The target is a late embryogenesis abundant protein (LEA-2 subgroup domain-containing protein) from Pentapetalae.

Target sequence: MPRFLLQDATVYAFNVSGNPPNLLTSNFQITLSSRNPNDKIGVYYDRLDVYATYRNQQITFRTSIPPTYQGHKEVNIWSPFVYGTSVPVAPFNALGLDNDQDNGAVNLIIKADGRVRWKVGTFITGKYHLYVRCPAFINFGNKAAGVVVGENAVKYTFTSGCRVSV

Starting minibinder: DDDDKEFKKIMRDSFKKVEKIFKKKGGKKNLDVLIKFFFDFFPFDDDDDDFTEEEYREQLSGLDDDELREFMEFMVYLFPQRYFQ

Structure prediction before any mutation:
Amino acid sequence: MPRFLLQDATVYAFNVSGNPPNLLTSNFQITLSSRNPNDKIGVYYDRLDVYATYRNQQITFRTSIPPTYQGHKEVNIWSPFVYGTSVPVAPFNALGLDNDQDNGAVNLIIKADGRVRWKVGTFITGKYHLYVRCPAFINFGNKAAGVVVGENAVKYTFTSGCRVSV
Amino acid sequence: DDDDKEFKKIMRDSFKKVEKIFKKKGGKKNLDVLIKFFFDFFPFDDDDDDFTEEEYREQLSGLDDDELREFMEFMVYLFPQRYFQ
Repeated sequence: MPRFLLQDATVYAFNVSGNPPNLLTSNFQITLSSRNPNDKIGVYYDRLDVYATYRNQQITFRTSIPPTYQGHKEVNIWSPFVYGTSVPVAPFNALGLDNDQDNGAVNLIIKADGRVRWKVGTFITGKYHLYVRCPAFINFGNKAAGVVVGENAVKYTFTSGCRVSV
Repeated sequence: DDDDKEFKKIMRDSFKKVEKIFKKKGGKKNLDVLIKFFFDFFPFDDDDDDFTEEEYREQLSGLDDDELREFMEFMVYLFPQRYFQ
């Protein structure tokens, strides 16, 4: 099984607008890595779509990573932009979001949904779903928890691995 | 549920049988058991009928022993995630 890690996210935008405030604008550049630990099994990533969720609500567009092959013991690193502009947040989640912004911290889940084929020797399997779920806790209220990048962006690093399932 | 218990028992017994085959060299000689295990418990997600049992057997028979062993161990590793989420 490929092992996924969300290494960091650089937050360029995360703000709520509207009256009542329920329109979320977010813009991240993440670093997502995948390590193939197999000696004989390679991975065709036919599709890998990356997006963010807040309390099980998708808050960004799906960003497609180009199809690629990950060979034996290889590490792939992707740094896609994951973004949404004025995305309506459900009322229950908008209340939680307002509270989280007042507290200066938010829990997101970065998700990757994929279609893969396994390769062993000359044999390539049929298609499998791949689900990647990466916790991303961002503490805006503590700038020491991140590294300032440019005028308005802060880079946050993460220690938790991703959950990978099929 | 009694159906769930019976299914889990069949899965565990099949898993143990496959595991015994890979602990002994010659897993390729028991290819019929391995293929039946995959078709019974590990279909492709899209219900893709492009691979018949005979085509699967032909493809797997082309692997060397180390390739076949690692692939079967990998598929057995995926088994619990697919059924015990």

All structures and effects on binding described here are computed predictions, and none has been measured.

## Mutant 1: positions 70 and 74

What happens with asparagine in place of Glu70 and leucine in place of Phe74, both in the binder's fourth helix?

Result: The pair is computed to be unfavorable, so the starting design remains the template, the best design so far. In the template, Glu70 hydrogen-bonds to the backbone of target Asp39 and Lys40, while Phe74 rests against target Met1, Ile41 and Trp118. The mutant cannot be placed reliably, but both shorter side chains may fall short of these partners.

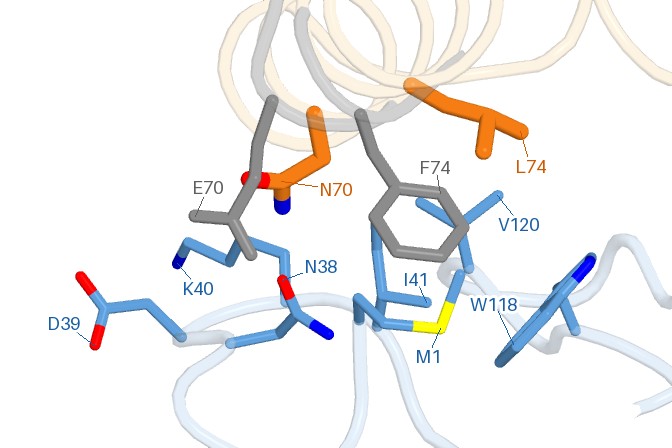
Asn70 and Leu74 overlaid on the template's pose near target Met1, Asp39, Lys40, Ile41 and Trp118, with old side chains gray, new ones orange and target residues blue. These views use one predicted model apiece and draw its polar contacts as dashes; the text goes by what most predictions agree on, which may be fewer bonds.

## Mutant 2: positions 67 and 82

How does the binder fare with arginine in place of Glu67 in helix 4 and glutamine in place of loop residue Arg82?

Result: It comes out behind in the prediction, with no dependable binding geometry. Glu67 lies against target Lys40 and Val120, whereas Arg82 only grazes target Tyr128. A positive charge beside the lysine could be the problem, though neither mutation is tested alone.

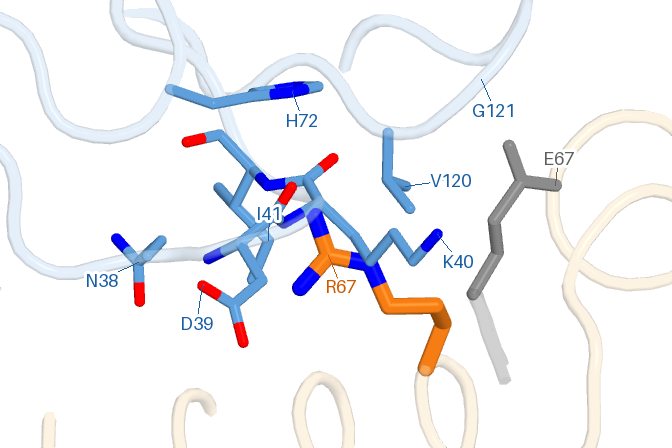
Arg67 in place of Glu67, overlaid on the template's pose near target Lys40 and Val120.

## Mutant 3: positions 71 and 77

What if the binder's helix 4 carries leucine in place of Phe71 and phenylalanine in place of Tyr77?

Result: These mutations are expected to reduce affinity, and the binder's placement becomes uncertain. Phe71 covers target Val120, Phe123 and Thr125, and Tyr77 touches target Met1. Position 77 loses only a hydroxyl, so the missing ring at 71 seems the likelier cost.

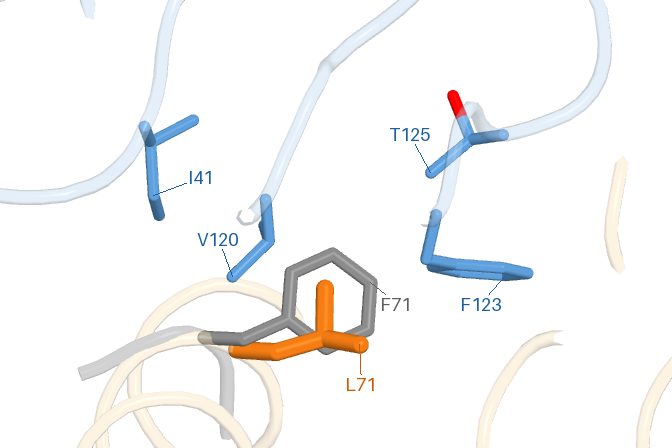
Leu71 in place of Phe71, with target Ile41, Val120, Phe123 and Thr125.

## Mutant 4: positions 45 and 51

What follows from glutamate in place of Asp45 and leucine in place of Phe51, both in a binder loop?

Result: The prediction is essentially unchanged, and the template is kept. Glu45 retains the backbone-to-backbone hydrogen bond with target Lys127 and still touches target His129, but loses the bond to that histidine's backbone and the contact with target Tyr128. Leu51 lets go of target Phe123, while binder Phe79 picks up Tyr128. The main-chain pairing needs no particular side chain, which may explain the tolerance.

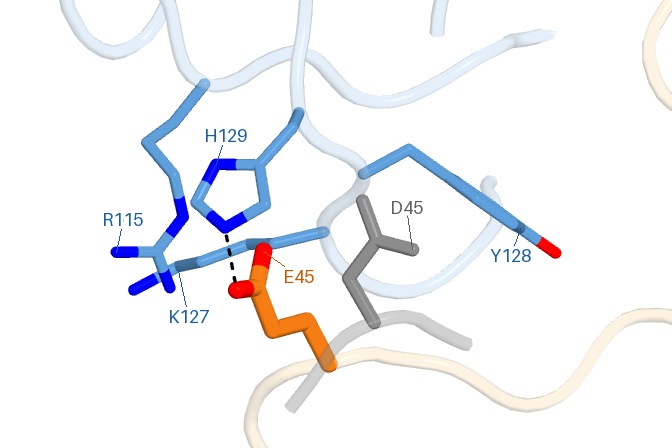
Glu45 in place of Asp45, with target Arg115, Lys127, Tyr128 and His129.

## Mutant 5: positions 67 and 71

How does the binder respond to glutamine in place of Glu67 and isoleucine in place of Phe71?

Result: The mutant falls behind in the prediction. Its position on the target is unresolved, so the old contacts are the only guide. Glutamine removes a negative charge beside target Lys40, and branched isoleucine may cover target Val120 and Phe123 less well than a flat ring.

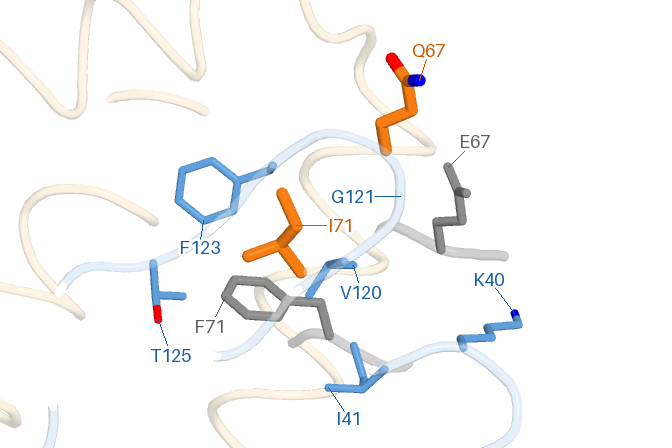
Gln67 and Ile71 with target Lys40, Val120, Phe123 and Thr125.

## Mutant 6: positions 45, 70 and 75

What about phenylalanine in place of the binder's Asp45, aspartate in place of Glu70 and tryptophan in place of Met75?

Result: The combination is computed to be unfavorable and yields no trustworthy complex. Phe45 cannot make Asp45's side-chain hydrogen bond to target His129, and Asp70 has less reach toward the backbone of target Asp39 and Lys40. Tryptophan may also crowd target Tyr128, which Met75 touches from helix 4. Any of these could be responsible.

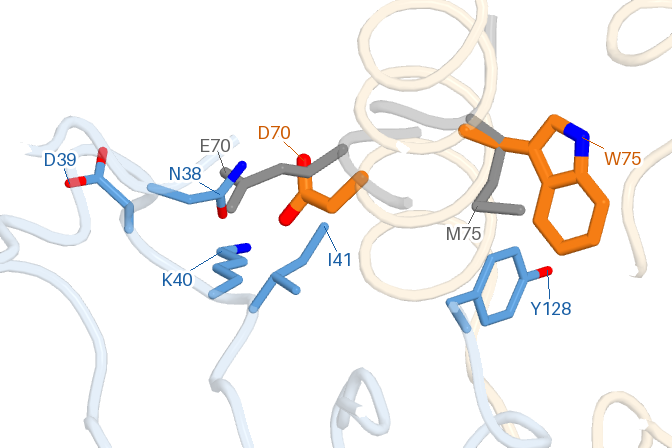
Asp70 and Trp75 with target Asp39, Lys40, Ile41 and Tyr128.

## Mutant 7: positions 51 and 71

What is the effect of tyrosine in place of the binder's Phe51 and glutamine in place of Phe71?

Result: Affinity is expected to drop, and no clear docking emerges. Both original rings contact target Phe123. Position 51 has already accepted leucine in mutant 4, so suspicion falls on Gln71, a polar amide facing a largely nonpolar patch.

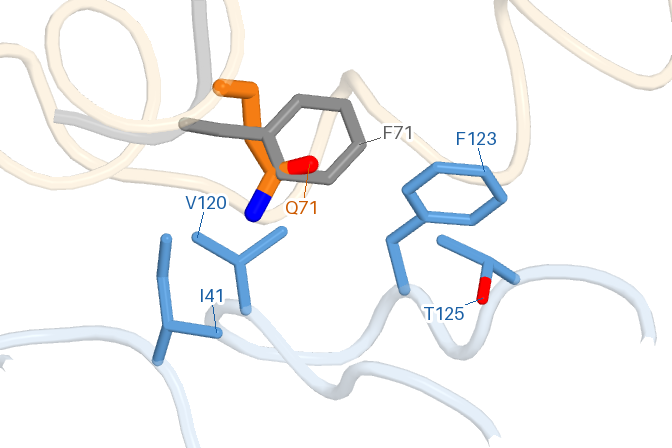
Gln71 in place of Phe71, overlaid on the template's pose beside target Val120, Phe123 and Thr125.

## Mutant 8: positions 60, 67 and 70

Suppose the binder has isoleucine in place of Leu60 in helix 3, and glutamine in place of both Glu67 and Glu70?

Result: This mutant is predicted to trail the template, without a reliable placement. Leu60 touches target Phe123, and isoleucine branches differently. Neutralizing Glu70 should ease repulsion from target Asp39, but the two glutamines also strip negative charge from around target Lys40, which may matter more.

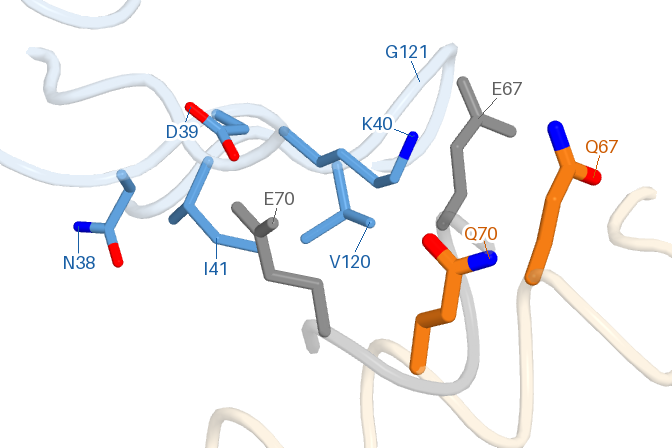
Gln67 and Gln70 with target Asp39, Lys40, Ile41 and Val120.

## Mutant 9: positions 60 and 81

What comes of phenylalanine in place of the binder's Leu60 and methionine in place of loop residue Gln81?

Result: The pair is expected to enhance affinity, and this mutant becomes the template. Phe60 keeps the contact with target Phe123, now between aromatic rings. Gln81 only brushes target Met1 and the target's C-terminal end, and Met81 makes no lasting contact. Elsewhere, binder Phe74 gains target Asn38 and binder Met75 gains target Trp118, while binder Phe51 leaves Phe123. The larger ring at 60 is a plausible cause, though it is not isolated.

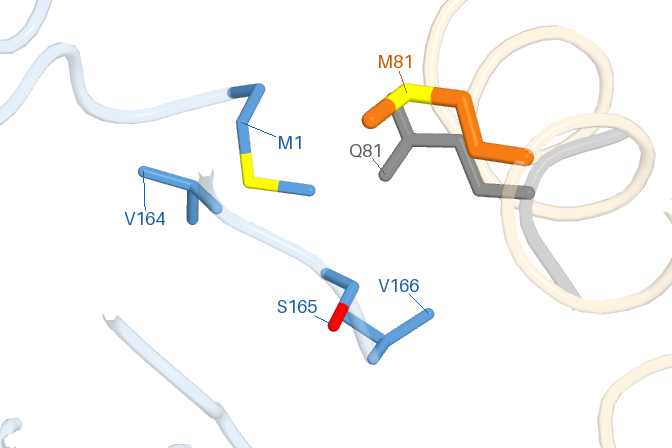
Met81 in place of Gln81, with target Met1, Val164, Ser165 and Val166.

## Mutant 10: positions 48 and 71

How does the template take proline in place of loop residue Asp48 and isoleucine in place of Phe71?

Result: The change is computed to be strongly unfavorable, leaving the binding geometry in doubt. Proline removes Asp48's salt bridge to target Lys127 and constrains the loop. Isoleucine replaces a ring that now touches target Ile41 as well as Val120, Phe123 and Thr125. Both losses could contribute.

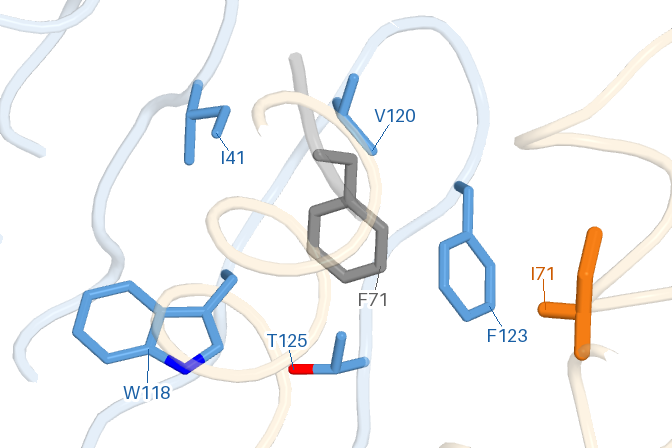
Ile71 in place of Phe71, overlaid on the template's pose among target Ile41, Val120, Phe123 and Thr125.

## Mutant 11: positions 50, 77 and 78

What happens with leucine in place of Asp50 in the binder's loop, plus tryptophan in place of Tyr77 and phenylalanine in place of Leu78 in helix 4?

Result: The mutant comes out ahead in the prediction, and all three mutations join the template. Phe78 meets target Met1, Trp118 and Val166, as leucine does, perhaps with more surface. Leu50 lightly touches target Arg117, and position 77 has no stable contact before or after. Binder Asp45 trades a salt bridge with target Arg115 for contact with target Tyr128 and a hydrogen bond to the His129 backbone, while binder Met75 loses Trp118. These shifts point to no single cause.

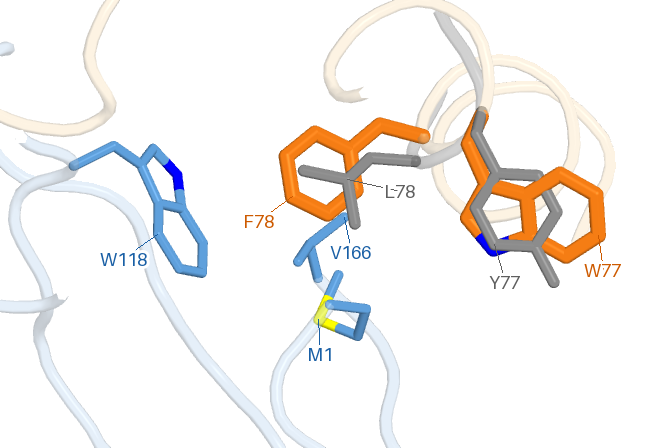
Trp77 and Phe78 with target Met1, Trp118 and Val166.

## Mutant 12: positions 44 and 63

What if two binder loops change, with glutamate in place of Phe44 and lysine in place of Leu63?

Result: A large loss of affinity is expected, and the binder finds no convincing position. Phe44 lies across target Thr125, Gly126 and Tyr128, and Leu63 against target Val120 and Phe123. Charged side chains are costly to pull out of water and probably suit these uncharged surfaces poorly.

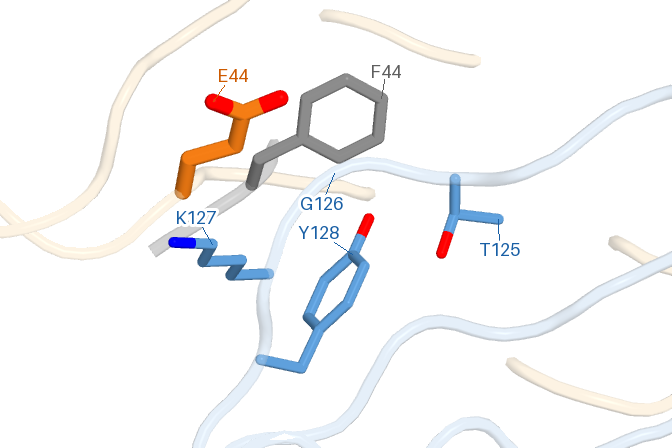
Glu44 in place of Phe44, with target Thr125, Gly126, Lys127 and Tyr128.

## Mutant 13: positions 44 and 45

How does the binder fare with glutamate in place of both Phe44 and Asp45?

Result: It lands far behind in the prediction, with no well-defined complex. Glu45 is tolerated in mutant 4, albeit on an earlier template, which implicates Glu44. The Phe44 ring may anchor the loop so that residue 45 can pair with the target strand at Lys127.

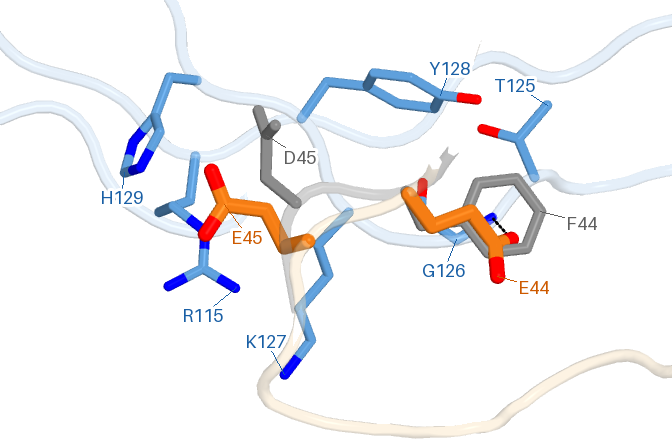
Glu44 and Glu45 beside target Arg115 and the stretch from Thr125 to His129.

## Mutant 14: positions 49 and 78

What follows from glutamate in place of the binder's loop residue Asp49 and histidine in place of Phe78?

Result: The pair is computed to be strongly favorable and is carried forward as the template. Glu49 loses Asp49's faint contact with target Gly126 and Lys127, and His78 keeps target Met1 but gives up Trp118 and Val166. Binder Phe39 newly reaches target Phe123, and binder Glu70 no longer presses against the like-charged target Asp39. The binder may be settling differently, but the mutated residues' own contacts do not explain the gain.

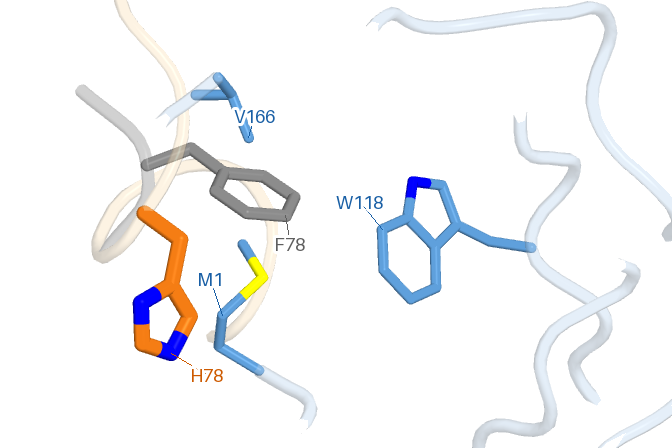
His78 in place of Phe78, with target Met1, Trp118 and Val166.

## Mutant 15: positions 49, 78 and 85

What about aspartate in place of the binder's Glu49, phenylalanine in place of His78 and asparagine in place of the terminal Gln85?

Result: Affinity is expected to fall sharply, so the template stays. Asp49 makes no persistent contact, Phe78 touches only target Met1, and Asn85 skims target Ser165 and Val166. Binder Phe39 and Leu63 lose target Phe123, and binder Leu50 loses target Arg117. This supports the Glu49 and His78 pair without separating them or ruling out an effect of Asn85.

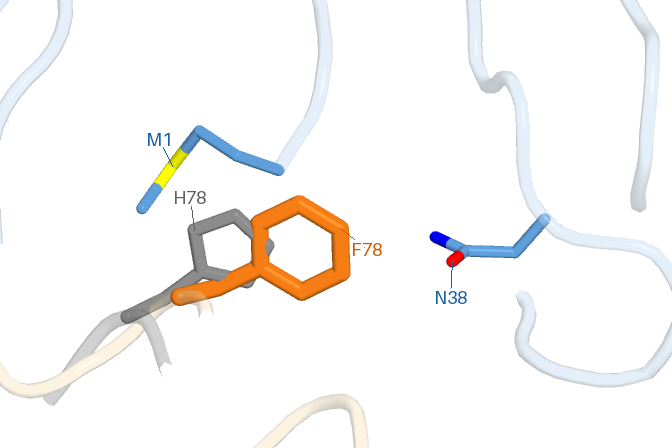
Phe78 in place of His78, with target Met1 and Asn38.

## The best design and what the target favors

Mutant 14 is the overall best, far ahead of the start in the prediction and with a confidently modelled interface. It carries Glu49, Leu50, Phe60, Trp77, His78 and Met81.

Final sequence: DDDDKEFKKIMRDSFKKVEKIFKKKGGKKNLDVLIKFFFDFFPFDDDDELFTEEEYREQFSGLDDDELREFMEFMVWHFPMRYFQ

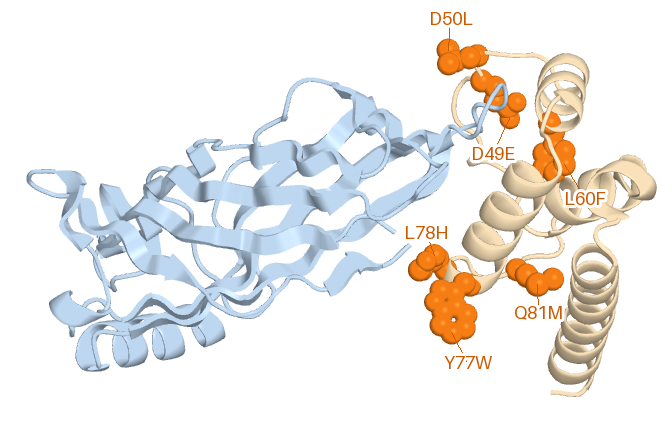
The whole final complex, with the target pale blue, the binder pale orange and side chains that differ from the start as orange spheres.

The predictions favor nonpolar, mostly aromatic side chains around the target loop from Val120 to Thr125. Binder Phe38, Phe39, Tyr56, Phe60, Leu63 and Phe71 all gather on target Phe123. Binder Phe74 and Phe79 cover target Met1 and Trp118, and smaller, polar histidine is accommodated at 78.

Along the target strand from Lys127 to His129, the predictions favor a ring at binder position 44 and a backbone pairing at 45, where glutamate is tolerated and the final aspartate also forms a salt bridge with target Arg115. Near target Lys40, they favor keeping binder Glu67 and Glu70, since every mutant altering either comes out behind.

The changes to avoid, by these predictions, are charges at binder positions 44 and 63, proline at 48, and smaller or polar replacements for Phe71 and Phe74. Because every mutant combines mutations, these preferences are inferences, best supported at positions 44, 67, 70 and 71, where the pattern repeats.